# Editing a minibinder against a Planctomycetaceae zinc-finger protein

The target is a transcription factor zinc-finger domain-containing protein from Planctomycetaceae: MGSVEMTCGCGFRFLNSTDNRSYVAHWIADQDLDEFWGHIDNAIEKSGPSAREKEAACMNLRRLLLSARQTIWQCPECGQVRLNDPDDPAGNTHAFQPESDSPRNILKSRKLKSR

The starting minibinder has 77 residues: MKRKYIVLLKVIKGGRRLNKEVYVRETSAFEAALRAYNIAMLELGADEVTSAAAVVDDELTMVDPADLPYDPDYLKR

In silico complex, binder last:
């Protein structure tokens, strides 16, 4: 497979990796938020003492959080917004059109005041 | 039989430790990690991959980056 995860109807290519991308964001439903933080607390509390054990715990935490995490994209060329559908076995997304004159960069970083 | 993996990487880039995800279709956790490793080195500009795990259907397999050969021609078209 190439480096493209999916292509917008306008032709823009969403890449198949995370790399400080301004067109994709990751979100957790409010209903999952307590469990999300509980997983983090538990991972810190239960990790083993060695570097190898801590590495494995970090990776396992990332695995557990994938099931709660959802994805949203906005095409920077046409502004179309897409959401994943976690219940679709084919992996289809749902497309939404923004209101006219809406920004095309709504998923950009909200950097903290001090870096 | 290819399955869609999410490969979780820890990389060093410009002296910074970063976490990356790469989405690949491969036949095994090892092949998924290998593809993601080469994407990180060649497309994402990683200087090093320090940790790798391949996830499919909630099953995580750790893959030691020392077992992953770097192939500079991996993305040859």
């Amino acid at each position: 497979m190439g480096s493209v995860e999916m292509t917008c109807g306008c032709g823009f290519r969403f890449l198949n990796s995370t790399d400080n991308r301004s067109y994709v964001a990751h979100w957790i439903a409010d209903q999952d938020l307590d469990e999300f933080w509980g997983h983090i607390d538990n991972a810190i509390e239960k990790s083993g003492p060695s570097a190898r054990e801590k590495e494995a715990a970090c990776m396992n935490l990332r695995r557990l959080l994938l099931s709660a995490r959802q994805t949203i994209w906005q095409c920077p060329e046409c502004g179309q917004v897409r959401l994943n559908d976690p219940d679709d076995p084919a992996g289809n997304t749902h497309a939404f059109q923004p209101e006219s004159d809406s920004p095309r960069n709504i998923l950009k970083s909200r950097k903290l005041k001090s870096r | 039989m290819k399955r869609k993996y999410i490969v979780l990487l820890k990389v060093i880039k410009g002296g910074r430790r970063l976490n990356k995800e790469v989405y690949v279709r491969e036949t095994s956790a090892f092949e998924a990690a290998l593809r993601a490793y080469n994407i990180a080195m060649l497309e994402l500009g990683a200087d090093e991959v320090t940790s790798a795990a391949a996830v499919v259907d909630d099953e995580l397999t750790m893959v030691d980056p020392a077992d992953l050969p770097y192939d500079p021609d991996y993305l040859k078209r």

The site includes a target helix bearing Glu55, Met59, Arg62, Arg63 and Leu66, and a target loop around Asn16 to Asp19. Residues belong to the binder unless marked as the target's. Every structure and effect here comes from computation, not measurement. Each variant is built on and compared with the incumbent, the best design so far, and only improvements are carried forward.

## The sheet and its edges

Does the Lys10Ala, Glu21Ala variant bind less or more avidly than the incumbent?

Less avidly, by prediction. Lys10 on strand 1 loses its salt bridge to target Glu55, and Glu21 on strand 2 loses its bridge to target Arg69, although its backbone still bonds to target Thr18. Either lost charge pair could be responsible.

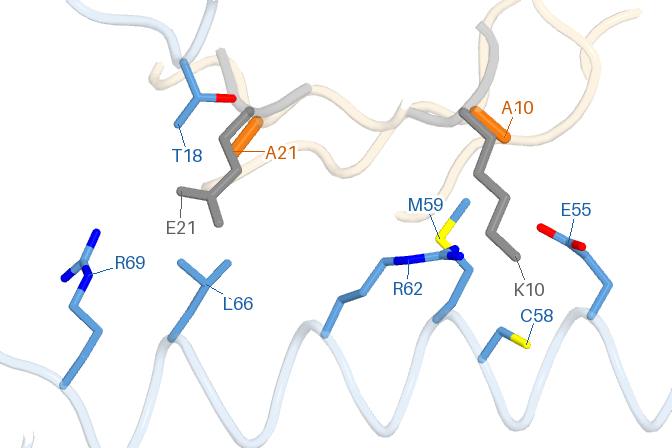
Lys10Ala and Glu21Ala, with old side chains gray, new ones orange, and target residues including Glu55 and Arg69 blue. In every panel, a dashed line is a polar contact in that particular model; only those that persist from model to model count as bonds in the text.

How does Leu8Glu affect the bound state?

The modelled bound state is greatly destabilised. Leu8, on strand 1, rests against target Met59 and Arg62; with glutamate, no reliable arrangement emerges. Burying a charge in this greasy contact is probably costly.

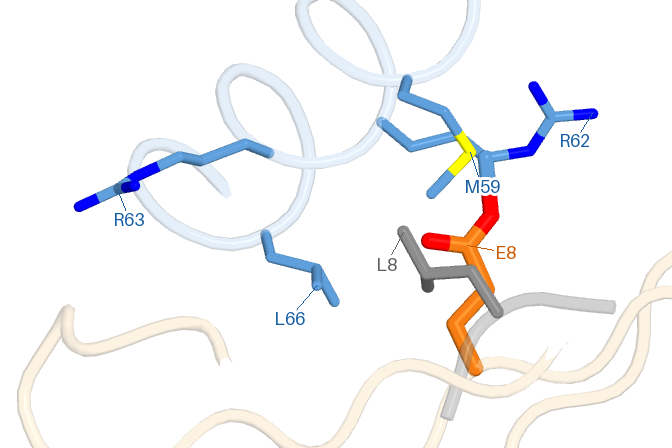
Leu8Glu beside target Met59, Arg62 and Leu66.

Does Glu21Lys impair binding?

Yes, predicted binding is impaired. The salt bridge to target Arg69 becomes a meeting of positive charges, a likely source of repulsion, and the backbone bonding shifts from target Thr18 to Asp19.

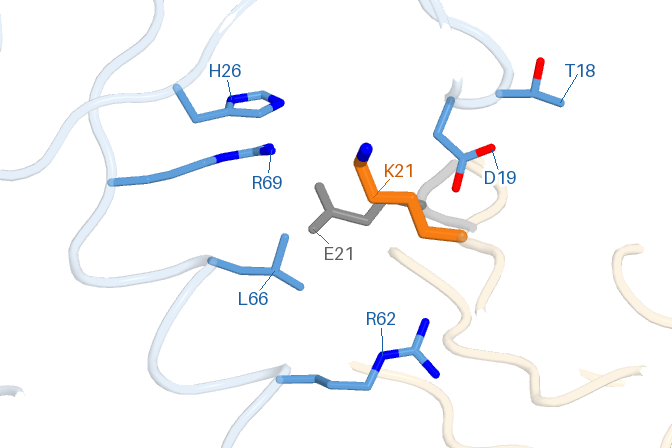
Glu21Lys with target Thr18, Asp19 and Arg69.

Do Ile6Leu and Asp58Lys compromise recognition of the target?

Yes, computed recognition suffers severely, and the binder cannot be placed with confidence. In the incumbent, Ile6 on strand 1 touches target Leu66, and the backbone of loop residue Asp58 bonds to target Arg63. Lysine might repel that arginine, but the edits cannot be separated.

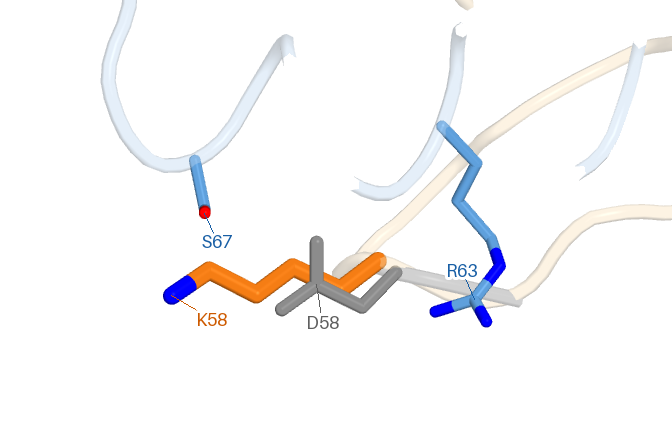
Asp58Lys near target Arg63 and Ser67.

Does the Asn19Gln, Lys20Glu variant bind less or more avidly?

About equally avidly, as modelled. On strand 2, Gln19 preserves the hydrogen bond to target Arg62, while Glu20 gives up lysine's links to target Asp19 and Arg62. Those links appear dispensable here.

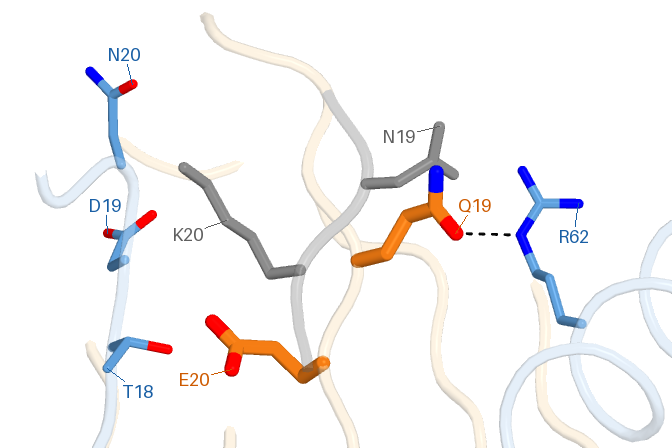
Asn19Gln and Lys20Glu with target Asp19 and Arg62.

How would you characterise the impact of Val55Ala on the bound state?

The predicted bound state is essentially unaltered. Val55, on strand 3, lies against target Arg63 and Leu66, whereas alanine only grazes the leucine. Leu8 now reaches target Leu66, perhaps compensating.

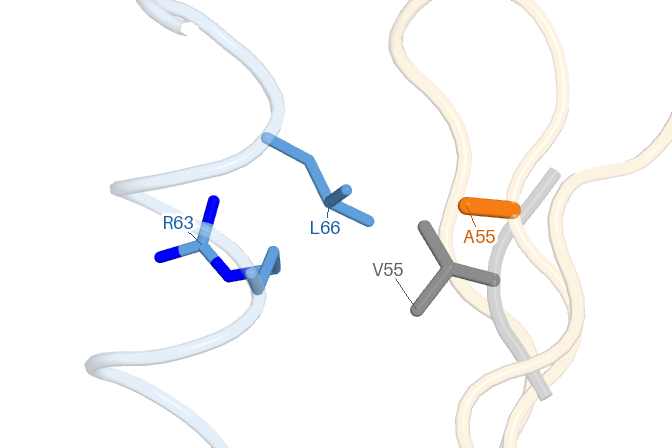
Val55Ala facing target Arg63 and Leu66.

## Across the target's helix and loop

Do Lys10Tyr and Lys20Arg impair binding?

No, they improve predicted binding, and both enter the incumbent. Tyr10 trades the salt bridge with target Glu55 for packing against target Met59 and Arg62, hydrogen-bonding to the latter. Arg20 keeps the bridge to target Asp19 and adds packing there. The broad ring and flat guanidinium group may each cover more surface, but neither can take sole credit.

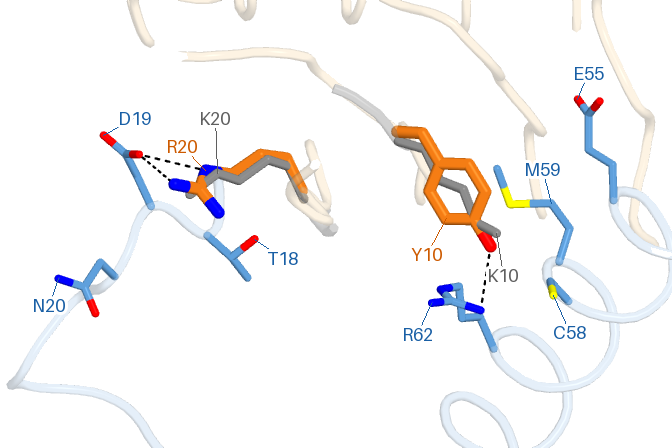
Lys10Tyr and Lys20Arg with target Asp19, Glu55, Met59 and Arg62.

Do Tyr10Leu and Leu60Lys compromise recognition?

Yes, modelled recognition is compromised. Leu10 still meets the target helix but cannot supply tyrosine's hydrogen bond. On strand 4, Lys60 gains a hydrogen bond to target Asn60, yet abandons target Met59 and brings positive charge beside target Arg63. Either edit could hurt.

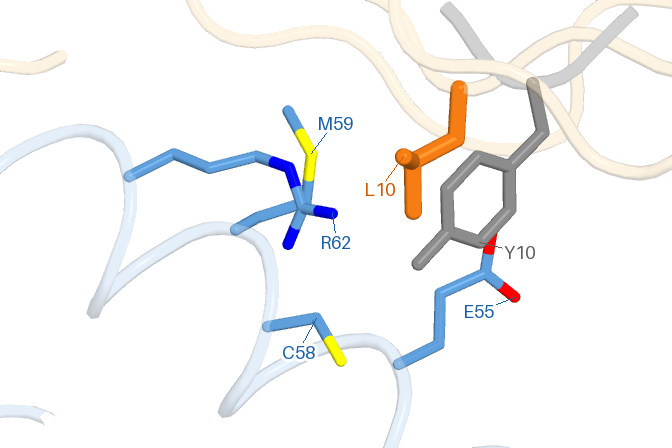
Tyr10Leu against target Glu55, Met59 and Arg62.

Does the Tyr23Leu, Leu60Trp, Leu75Phe variant bind less or more avidly?

Far less avidly, by prediction. Leu23, on strand 2, retains the backbone bonds to target Asn16 but loses the ring's packing there. Trp60 keeps leucine's partners, and loop residue 75, previously without a steady contact, merely brushes target Met1. Lost packing at 23 or excess bulk at 60 may be the cause.

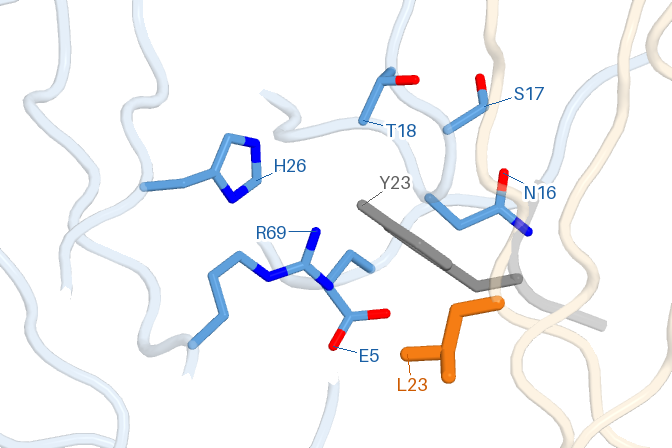
Tyr23Leu with target Asn16, Ser17 and Arg69.

What does Arg20Tyr do to the bound state?

The computed bound state is destabilised. Neutral tyrosine loses the salt bridge and most contact with target Asp19, and neighbouring Glu21 loses its backbone bonds to target Thr18. Since the earlier Glu20 variant tolerated losing the bridge, the ring may be disturbing the strand's fit.

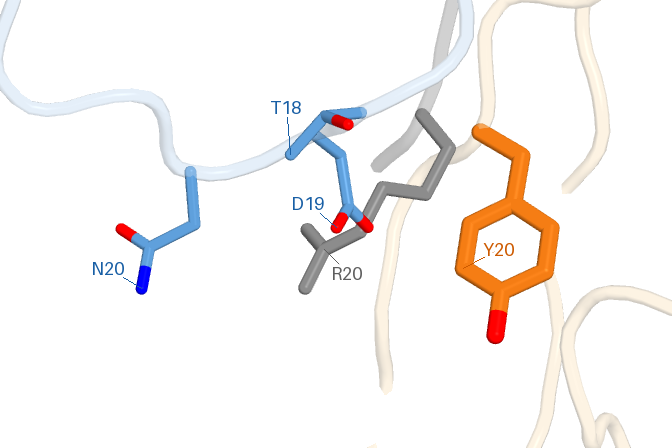
Arg20Tyr beside target Thr18 and Asp19.

Does Met62Trp impair binding?

No, predicted binding improves, and Trp62 joins the incumbent. On strand 4, methionine touches target Glu55 and Met59; tryptophan covers target Ala56 and Met59. Its large ring plausibly suits this nonpolar patch. Meanwhile, target Arg62 leaves binder Tyr10 and bonds to the backbones of binder Leu9 and Arg20.

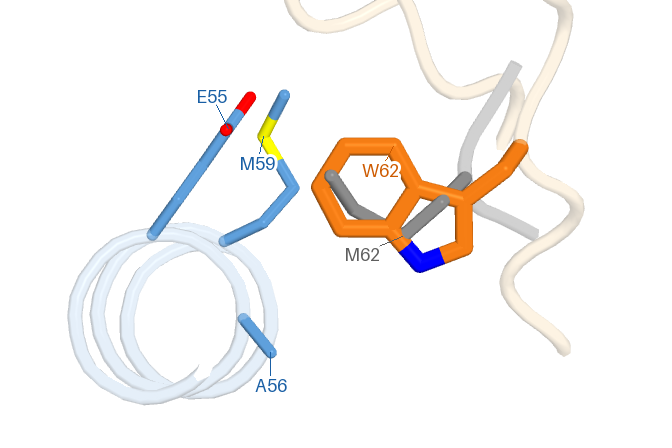
Met62Trp over target Glu55, Ala56 and Met59.

## Around the rim

Does Lys4Arg compromise recognition?

No, modelled recognition is about the same. Either positive side chain at this strand 1 position forms a salt bridge with target Glu5.

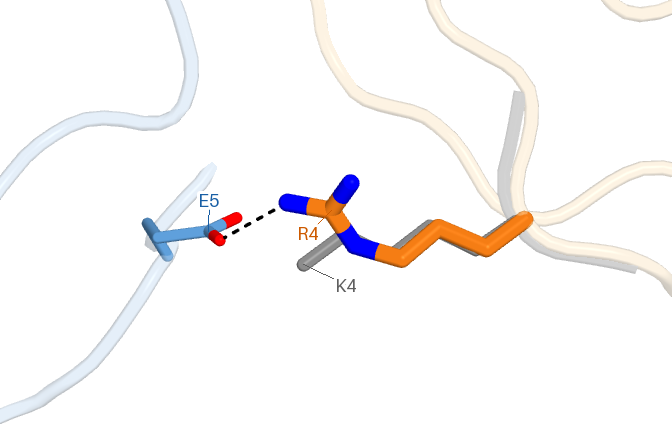
Lys4Arg opposite target Glu5.

Does the Leu60Met variant bind less or more avidly?

About equally avidly, as computed. Methionine, similarly sized and also nonpolar, takes over leucine's contacts with target Met59 and Arg63.

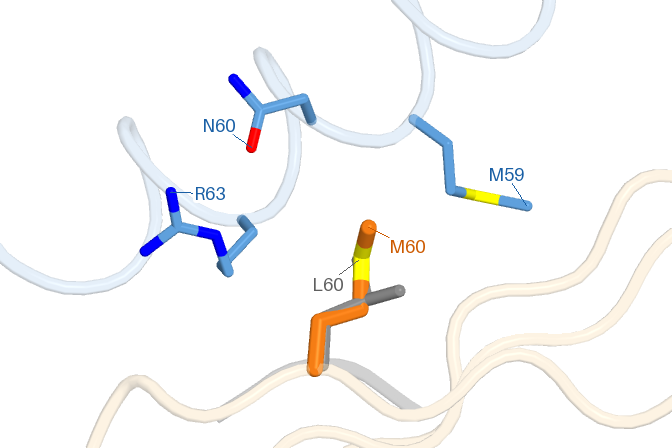
Leu60Met with target Met59 and Arg63.

How do Arg35Ile and Leu44Phe affect the bound state?

The predicted bound state is destabilised. Both sit in the binder's helix, where position 35 has no lasting target contact before or after. Phe44 loses leucine's packing against target Ser17 and Asp19, and Glu21's backbone pairing slips from target Thr18 to Asp19. The ring may fit poorly, though its effect is not isolated.

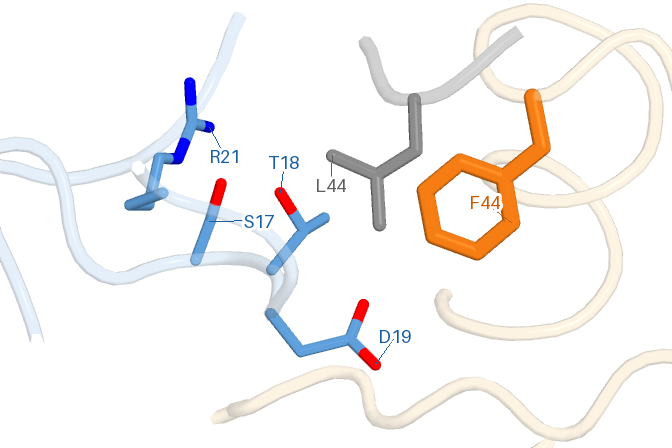
Leu44Phe near target Ser17, Thr18 and Asp19.

Do Lys4Arg, Ile6Thr and Asn38Gln impair binding?

No, they improve computed binding, and all three pass into the incumbent. Arg4 still pairs with target Glu5, the smaller, more polar Thr6 still touches target Leu66, and helix position 38 remains without a steady partner. These contacts do not explain the gain. Lys4Arg alone is neutral, which points to the other edits or the combination.

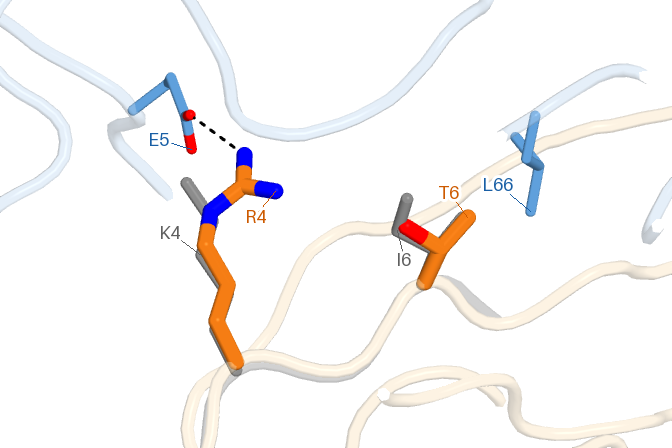
Lys4Arg and Ile6Thr with target Glu5 and Leu66.

## The nonpolar centre and the paired strand

Does Leu8Glu compromise recognition in this incumbent?

Yes, predicted recognition is badly compromised. Glu8 touches target Leu66 instead of target Met59 and Arg62, and the backbones of Leu9 and Arg20 release that arginine. Again, charge seems ill suited to this spot.

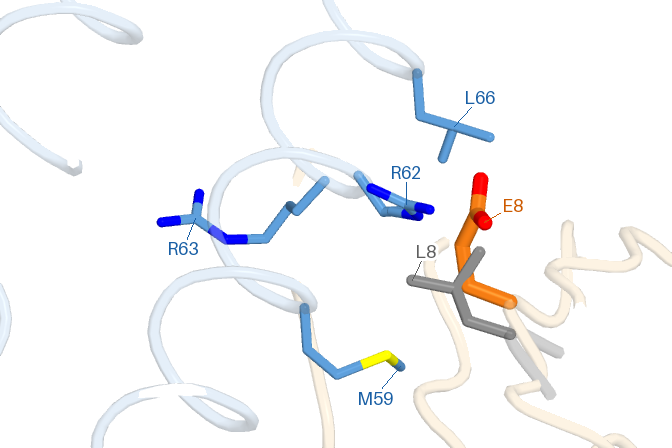
Leu8Glu among target Met59, Arg62, Arg63 and Leu66.

Does the Glu21Tyr, Val22Tyr, Trp62Val variant bind less or more avidly?

Far less avidly, by prediction, with no dependable structure to inspect. The edits remove the charge that pairs with target Arg69, enlarge the strand 2 residue against target Ser17, and take away the ring over target Ala56 and Met59. Their separate costs are unknown.

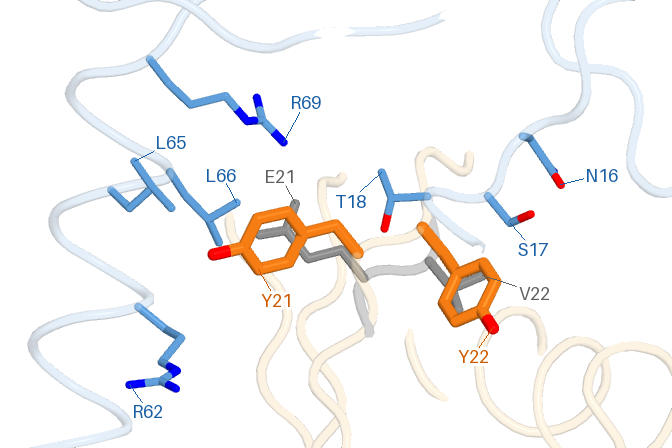
Glu21Tyr and Val22Tyr with target Ser17, Thr18 and Arg69.

What is the impact of Leu44Phe and Leu60Ile on the bound state?

The modelled bound state is greatly destabilised. Phe44 again loses target Ser17 and Asp19, and Glu21's backbone again parts from target Thr18. Ile60 keeps target Arg63 but loses target Met59, perhaps because it branches nearer the backbone. Both edits may contribute.

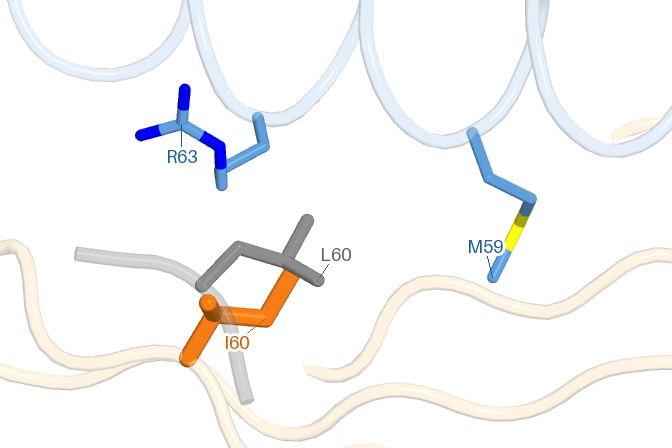
Leu60Ile beside target Met59 and Arg63.

Do Arg4Glu, Leu8Trp and Glu21Lys impair binding?

Yes, predicted binding is severely impaired, and the binder shifts position. Glu4 exchanges the salt bridge with target Glu5 for a hydrogen bond to the backbone of target Ser3. Trp8 keeps leucine's partners and adds target Leu66, while Lys21 sets like charge near target Arg69. Reversed charges and added bulk are both plausible causes.

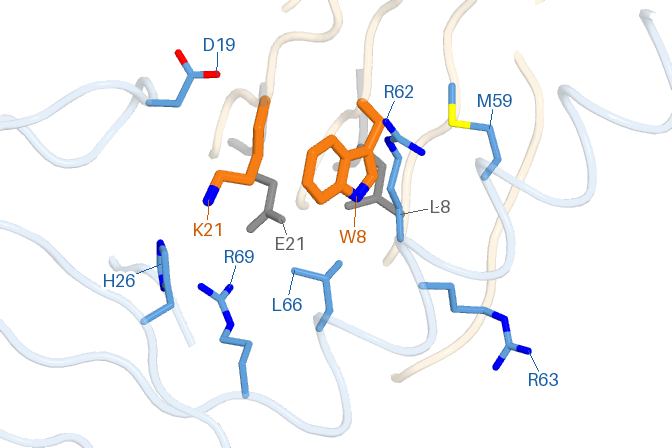
Glu21Lys and Leu8Trp with target Asp19, Met59, Leu66 and Arg69.

## The whole interface

The best design carries Lys4Arg, Ile6Thr, Lys10Tyr, Lys20Arg, Asn38Gln and Met62Trp. It has a confidently modelled interface and is predicted to bind far better than the start: MKRRYTVLLYVIKGGRRLNREVYVRETSAFEAALRAYQIAMLELGADEVTSAAAVVDDELTWVDPADLPYDPDYLKR

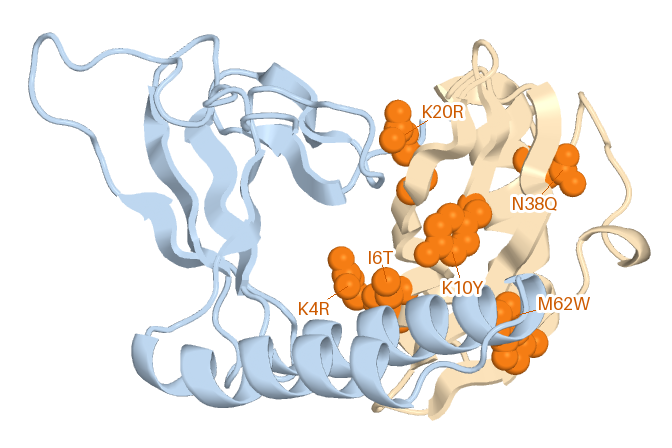
The final complex, with the target pale blue, the binder pale orange and side chains that differ from the start as orange spheres.

Against the target helix, the predictions favor a nonpolar and aromatic surface, with Leu8, Tyr10, Trp62 and leucine or methionine at 60 gathered around target Met59. Along the target loop, they favor backbone pairing through Glu21 and Tyr23, supported by Leu44. Complementary charges surround these contacts: Glu21 for target Arg69, Arg20 for target Asp19, and lysine or arginine at 4 for target Glu5. Position 6 accommodates threonine, and 55 tolerates alanine.

The clearest things to avoid are glutamate at 8, lysine at 21 and tyrosine at 20. Phenylalanine at 44 and lysines near target Arg63 also look unfavorable, though that evidence comes only from combined edits.